# Side-chain swaps in a minibinder against L-threonylcarbamoyladenylate synthase

The target is a bacterial L-threonylcarbamoyladenylate synthase, with the sequence: MQTLHAEEAAIARAAELLRAGEVVAYPTETRYGLAVRFDDGDAIARLVAVKGRGDQPLSVLVSNHEMLERVVDPSAISRRARELMTRHWPGPLTLVLPGRNTLHRALRNAEGGVGVRISPDPVAAALVDAAGLPLTATSANLSSEPAASSAEEAALAGVALILDDGPRDGQPSTVAVVSGEAVKVLRAGGVAL

The starting design is a 63-residue minibinder: NVRRKLETYARIMIKIMDFSPSSYEEIKKISLEVLKEKGYSEEELKLFEKLLEEHYKKYFGER

Backbone model:
């Protein structure tokens, strides 16, 4: 387990580890998160083992529409969802949208929805870009413990690399389900809807 | 640090145009409203406008 200041070379190293199926801890605009590549069942299992227990779906970070379409069924992205994306992304809004049927079960809720957002954090955004694929977004903590607000707190057993960019103390993201034109807030957070 | 945040925001907002029907002027207006609401200074908003225009030209100048 290695901790590096989140400079360009460290972010590139983290991206290599993610492509190899390793777990990386990284800062977001809310707290520190844990990432694995979204499309690797063994990497997802490694992430779940780091947290100790997980029955909540993992959300996903993307950085552009091509990545979004690898995660969300593009035919199911409504005009309302696009308006919310334009208004609030990048930002602490997680949209629950119809996921592709090929997504790993750990990313989908019981209705087949996937939580997705574009993070405004310079490190998180650069990491997703450098990895070149969607990454999981879950808090860097053991189950039932508070989310990590620093690289030190994110140093969980099984994490290969921790990107350190100082403390993070933001509110959790707002979580909203979008179904056609209807919006249902599941968790109030950093964005008022 | 502020410049990094504004550059990241500008870069992403330009990419959002690829899956949004919004024009550049609409994206700029929305972005400035959001940043002003978050308490960015007039000087910081002017920096953002410059960064947004630079990313727009770079992203669409290649097309």
């Amino acid at each position: 387990m290695q901790t590096l200041h989140a400079e360009e070379a460290a972010i590139a190293r983290a991206a290599e580890l993610l492509r190899a199926g390793e777990v990386v801890a990284y800062p977001t605009e809310t707290r520190y998160g844990l990432a694995v590549r979204f499309d690797d069942g063994d990497a997802i299992a490694r992430l779940v083992a780091v947290k100790g227990r997980g029955d909540q779906p993992l959300s996903v970070l993307v950085s552009n529409h091509e990545m979004l379409e690898r995660v969300v069924d593009p035919s199911a992205i409504s005009r309302r969802a696009r308006e919310l994306m334009t208004r609030h992304w990048p930002g602490p809004l997680t949209l629950v949208l119809p996921g592709r049927n090929t997504l790993h079960r750990a990313l989908r809720n019981a209705e087949g929805g996937v939580g997705v957002r574009i993070s405004p954090d310079p490190v998180a955004a650069a990491l997703v870009d450098a990895a070149g694929l969607p990454l999981t977004a879950t808090s860097a903590n053991l189950s039932s413990e508070p989310a990590a607000s620093s690289a030190e707190e994110a140093a969980l057993a099984g994490v290969a690399l921790i990107l350190d960019d100082g403390p993070r103390d933001g509110q959790p993201s707002t979580v909203a389900v979008v179904s056609g034109e209807a919006v249902k807030v599941l968790r109030a957070g950093g964005v008022a809807l | 640090n502020v410049r990094r945040k504004l550059e990241t925001y500008a870069r992403i907002m330009i990419k959002i145009m690829d899956f949004s029907p919004s024009s550049y002027e609409e994206i700029k207006k929305i972005s400035l409203e959001v940043l002003k609401e978050k308490g960015y200074s007039e000087e910081e908003l002017k920096l953002f406008e410059k960064l947004l225009e630079e990313h727009y030209k770079k992203y669409f100048g290649e097309r």

The site combines helical target residues, including H65, R82, T86, R87, P122 and D129, with loop residues such as W89, P90 and I118. The binder lays its first helix across this surface, while the following loop meets T86 and the second helix meets R87. All structures and outcomes here are computed, with no experimental support. Each round is compared with the working design, the best so far.

## 1. Position 22

Swapping S to I at position 22 is predicted to hurt binding. Both side chains only graze target T86 from the binder's loop, so the contacts do not explain the loss. The starting design is retained.

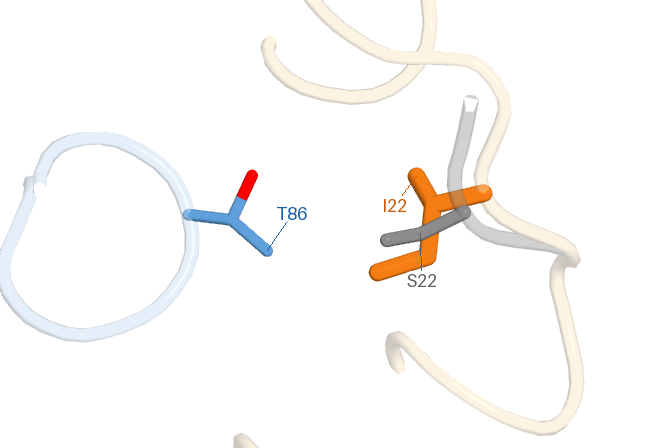
S to I at position 22 beside target T86, with the old side chain gray, the new one orange and the target blue. Only one of the repeated predictions is pictured each time, with dashes for its possible hydrogen bonds; the discussion ignores those that don't recur across predictions.

## 2. Positions 7, 13 and 20

Carrying E to K at position 7, M to K at position 13 and S to N at position 20, the binder is predicted to bind far better. M13, in the first helix, simply rests against target P90. K13 keeps that contact and adds hydrogen bonds to the target backbone at T86, R87 and W89, plausibly because its ammonium group suits a cluster of carbonyl oxygens.

In the binder's loop, N20 preserves the hydrogen bond to target T86 and gains contact with R82. Position 7 has no steady partner either way, and binder D18 loses target H65. This round cannot apportion the credit, and all three swaps enter the working design.

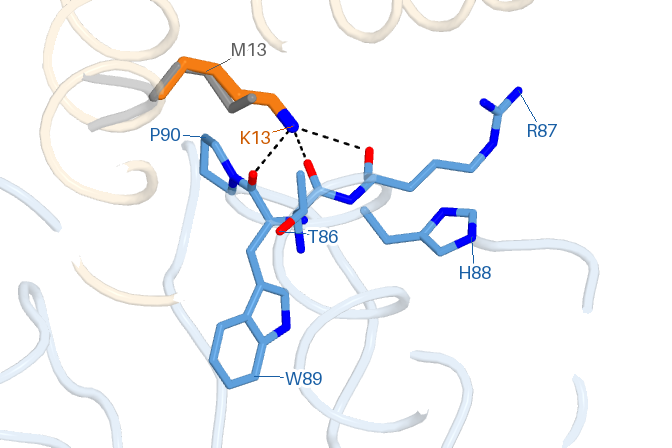
M to K at position 13, with target T86, R87, H88, W89 and P90.

## 3. Position 22

With S to I at position 22 in place on the new working design, predicted binding is stronger. The residue still only brushes target T86, leaving the gain unexplained. The opposite result in round 1 suggests that its effect depends on the surrounding sequence. I22 is carried forward.

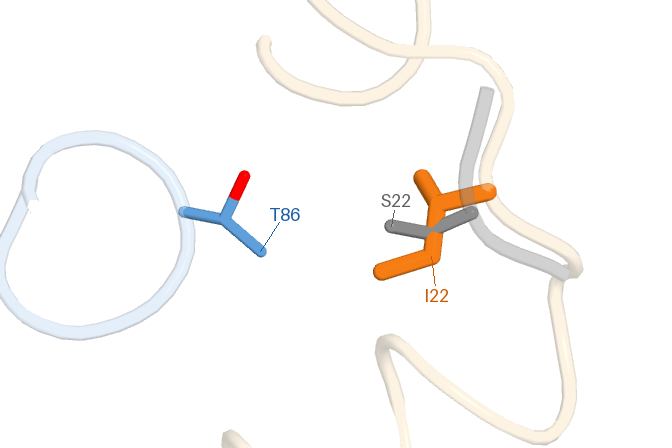
S to I at position 22, with target T86.

## 4. Positions 12, 16 and 30

All told, the variant with I to Y at position 12, I to L at position 16 and I to N at position 30 is predicted to bind more weakly. The first helix actually gains contacts. Y12 keeps target P90 and I118, reaches S63, and hydrogen-bonds to D129 and the A125 backbone, while L16 adds M85 and I118 to W89. In the second helix, however, N30 largely gives up the packing against target R87. That loss may outweigh the gains, but no swap is isolated and all are dropped.

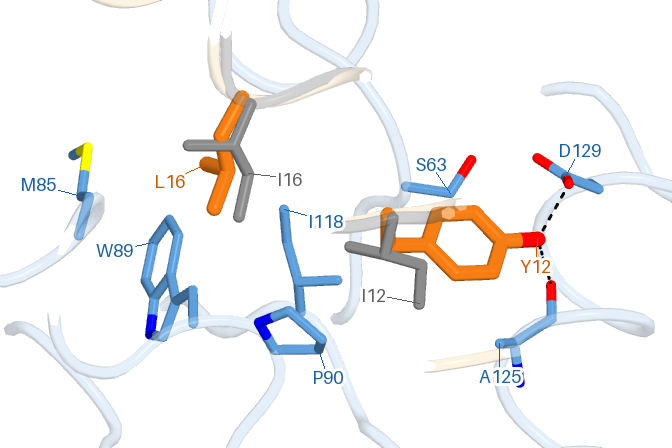
I to Y at position 12 and I to L at position 16, with target S63, M85, W89, P90, I118, A125 and D129.

## 5. Position 12

For I to Q at position 12, the prediction is probably no real difference in affinity. Glutamine still lies against target P90 and I118, and its amide hydrogen-bonds to the S119 backbone. Binder K5 and F19 lose target P122 and M85, respectively, perhaps offsetting the new bond. The working design keeps I12.

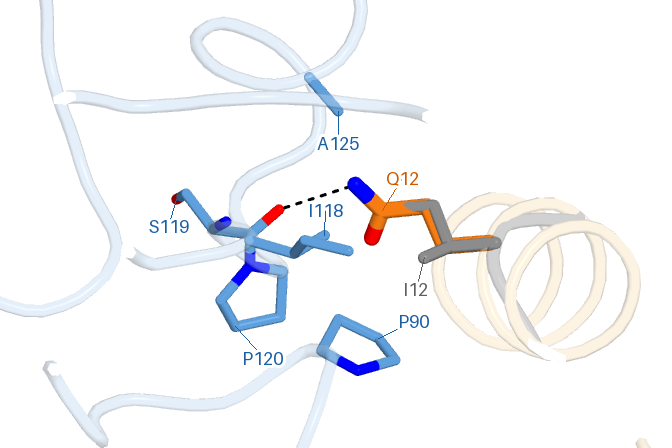
I to Q at position 12, with target P90, I118, S119, P120 and A125.

## 6. Position 13

Swapping K to N at position 13 greatly harms modelled binding. The hydrogen bonds to the target backbone at T86, R87 and W89 disappear, and asparagine scarcely reaches W89 and P90. This single swap suggests that lysine's length and charged tip are central to the interface. K13 stays.

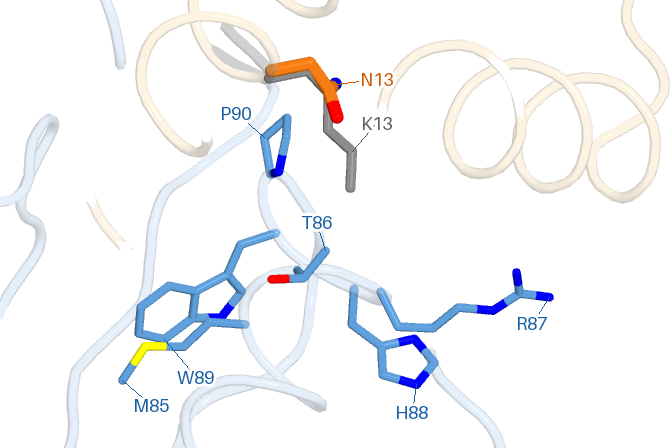
K to N at position 13, with target residues M85 through P90.

## 7. Position 16

Carrying I to V at position 16, the binder is expected to bind like the working design. The smaller branched side chain keeps target W89 and also meets T86, although binder K13 loses its packing on P90. Either hydrophobic residue seems adequate, and I16 is retained.

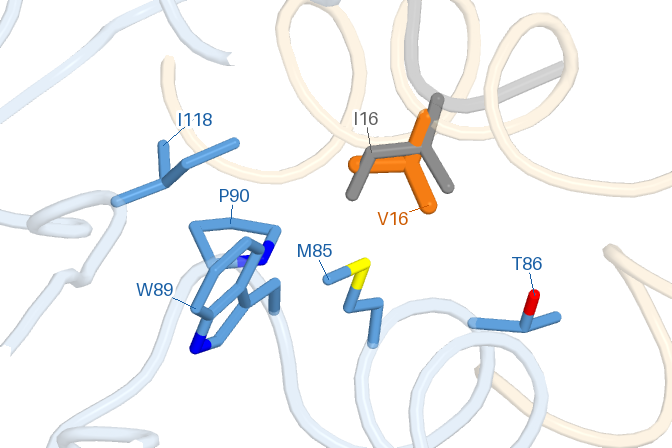
I to V at position 16, with target M85, T86, W89, P90 and I118.

## 8. Position 9

With Y to I at position 9, computed binding is about the same. This first-helix residue keeps target P90 and adds P120, while binder K5 loses P122. Nonpolar contact with proline apparently needs no aromatic ring here. The swap is not adopted.

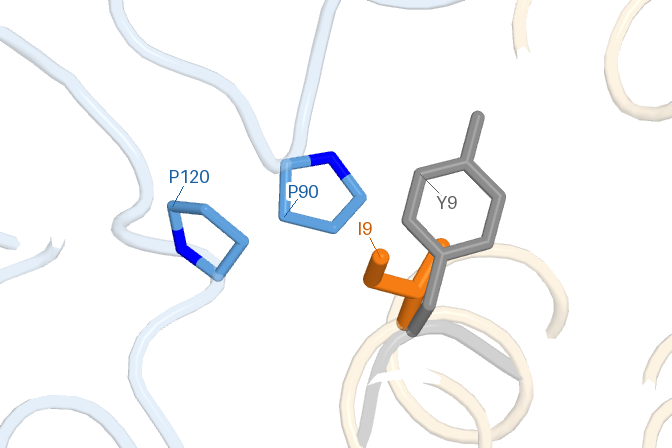
Y to I at position 9, with target P90 and P120.

## 9. Positions 4, 8 and 22

Taken together, R to E at position 4, T to R at position 8 and I to N at position 22 give far weaker predicted binding. Near the start of the first helix, R4 packs against target P122 and forms a salt bridge with D165, despite the nearby positive R168. E4 does neither, and may be repelled by D165.

R8 retains target P122, but N22 loses its faint contact with T86. Binder K5 also leaves P122, and binder R11 loses its salt bridge to D129. The two broken charge pairs are a plausible cause, though blame cannot be assigned to one swap. None is kept.

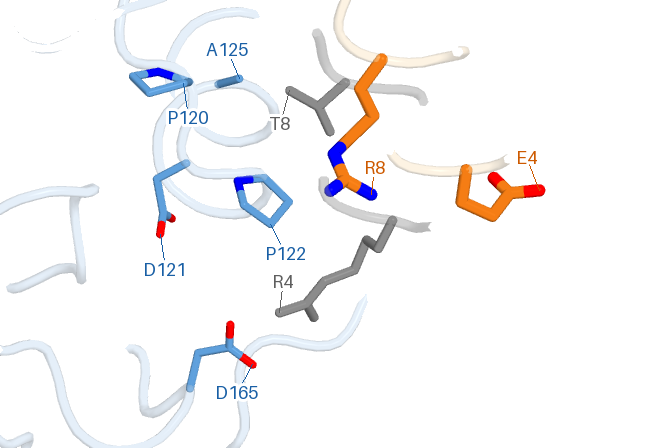
T to R at position 8 and R to E at position 4, with target P120, D121, P122, A125 and D165.

## 10. Position 30

The prediction for I to F at position 30 is a probable loss in affinity. The ring sits against target T86 instead of R87, and binder I22 also settles onto T86. Meanwhile, R87 loses its packing with binder V34 and its salt bridge with binder E37. The bulkier residue appears to disturb the second helix's hold on this arginine, so I30 remains.

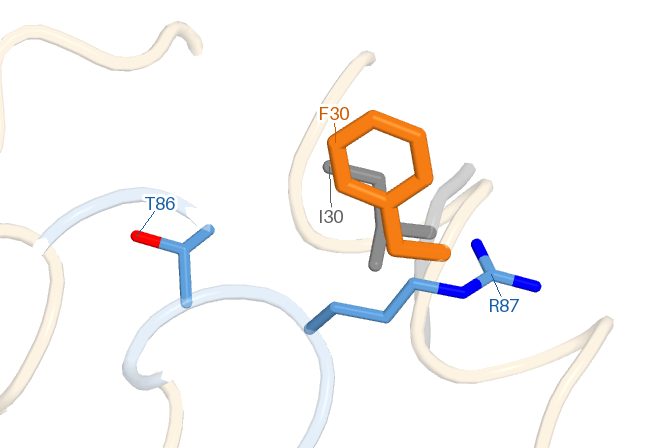
I to F at position 30, with target T86 and R87.

## 11. Position 19

Swapping F to M at position 19 neither helps nor hurts predicted binding. At the end of the first helix, F19 covers target N64, H65, L68, M85, W89 and I118. Methionine retains H65, L68 and I118, along with the backbone hydrogen bond to R82, and binder N20 gains its own bond to R82. The ring's full coverage seems dispensable, but the working design is unchanged.

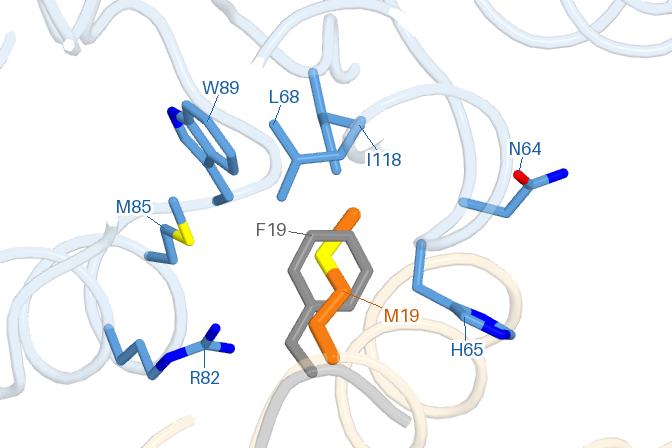
F to M at position 19, with target N64, H65, L68, R82, M85, W89 and I118.

## 12. Positions 19, 20 and 30

Carrying F to T at position 19, N to D at position 20 and I to Y at position 30, the binder is predicted to bind far worse. T19 touches only target H65 and lacks the backbone bond to R82. Y30 makes only glancing contact with T86 and R87, and binder V34 loses R87. D20 keeps the bond to T86 and adds a salt bridge with R82, which apparently cannot compensate for losses in two places. All three are discarded.

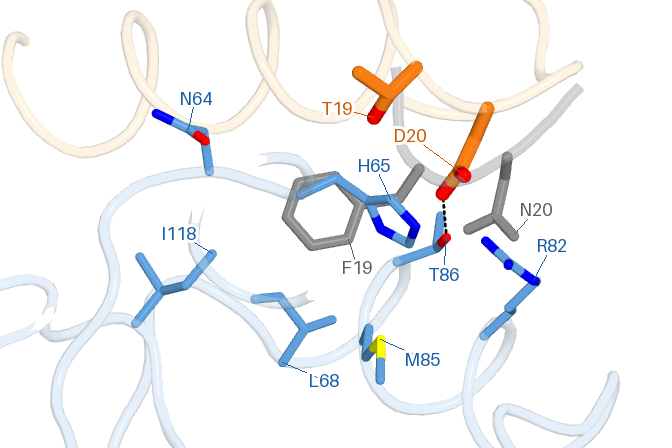
F to T at position 19 and N to D at position 20, with target N64, H65, L68, R82, M85, T86 and I118.

## 13. Position 20

With N to W at position 20, expected binding is essentially unchanged. Tryptophan still hydrogen-bonds to target T86 and lies against R82 and M85. Binder F19, however, gives up M85, W89 and its backbone bond to R82, so the neighbours may simply trade contacts. N20 stays.

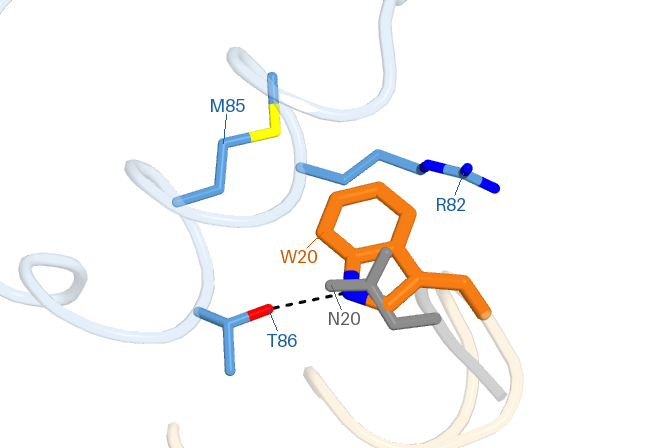
N to W at position 20, with target R82, M85 and T86.

## 14. Position 19

Overall, the variant with F to D at position 19 binds no differently in the model. Aspartate sheds most of the ring's packing, but keeps target H65, hydrogen-bonds to its backbone and preserves the backbone bond to R82. Binder N20 shifts its hydrogen bond from T86 to R82. Polar contacts can apparently substitute for hydrophobic ones here. F19 is retained.

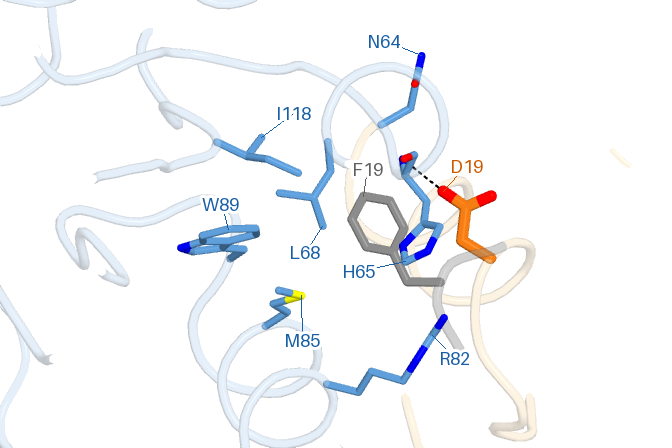
F to D at position 19, with target N64, H65, L68, R82, M85, W89 and I118.

## 15. Positions 13, 15 and 33

For K to R at position 13, K to Y at position 15 and E to R at position 33, the model points to a probable loss in affinity. R13 bonds to the target backbone at T86 and W89 but loses R87 and P90. Y15 exchanges a salt bridge with target D129 for packing against N64.

In the second helix, R33 forfeits the salt bridge with target R87 and may repel it, while binder I30 and V34 also lose that arginine. Any of these changes could contribute, and none is carried forward.

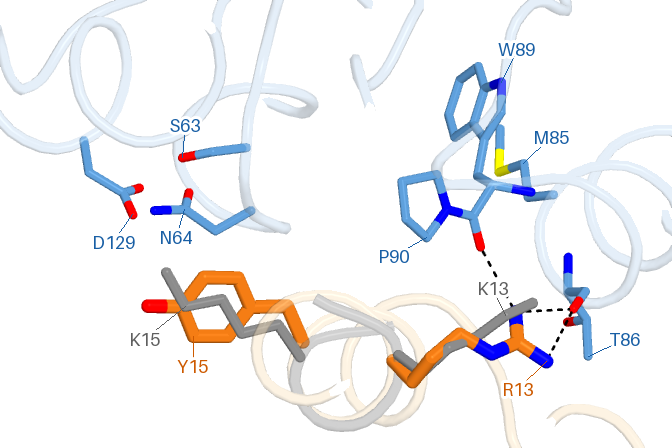
K to R at position 13 and K to Y at position 15, with target S63, N64, M85, T86, W89, P90 and D129.

## 16. Position 30

Swapping I to Y at position 30, this time alone, hurts predicted binding. Tyrosine contacts target T86 and R87 and hydrogen-bonds to the latter. Yet R87 loses binder V34 and both salt bridges, to binder E33 and E37. As with phenylalanine, a large ring seems to cost more among its neighbours than it contributes. I30 stays.

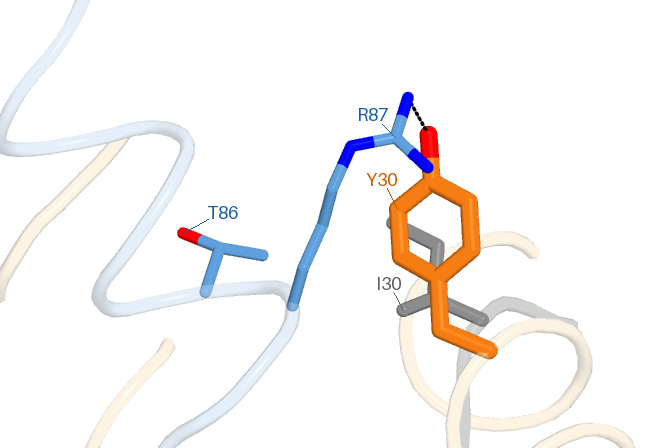
I to Y at position 30, with target T86 and R87.

## What the target wants from a binder

The best design comes from round 3 and adds K7, K13, N20 and I22 to the start. It has a confidently modelled interface and far better predicted binding than the starting design.

Its sequence is: NVRRKLKTYARIKIKIMDFNPISYEEIKKISLEVLKEKGYSEEELKLFEKLLEEHYKKYFGER

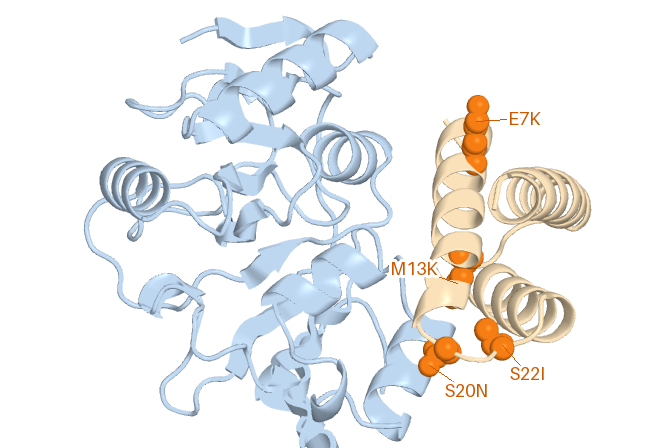
The final complex, with the target pale blue, the binder pale orange and the side chains that differ from the start as orange spheres.

The predictions most clearly favor lysine at binder position 13, long enough to reach the target backbone at T86, R87 and W89. They also favor a compact hydrophobic residue at position 30, where isoleucine joins V34, E33 and E37 around target R87. Positive residues at binder positions 4, 11 and 15 complement target D165 and D129, although that evidence comes only from combined swaps.

Other positions are more permissive. Binder positions 9, 12 and 16 need, it seems, side chains that can pack against target P90, I118 or W89, with some freedom in shape. Position 19 accepts F, M or D, and position 20 accepts N or W. Isoleucine at position 22 is favored only after the round 2 swaps.

The predictions argue against a short, neutral residue at position 13, aromatic rings at position 30 and, more tentatively, charge reversals opposite target D165 or R87. An added contact is worth little when it displaces those that neighbouring residues already make.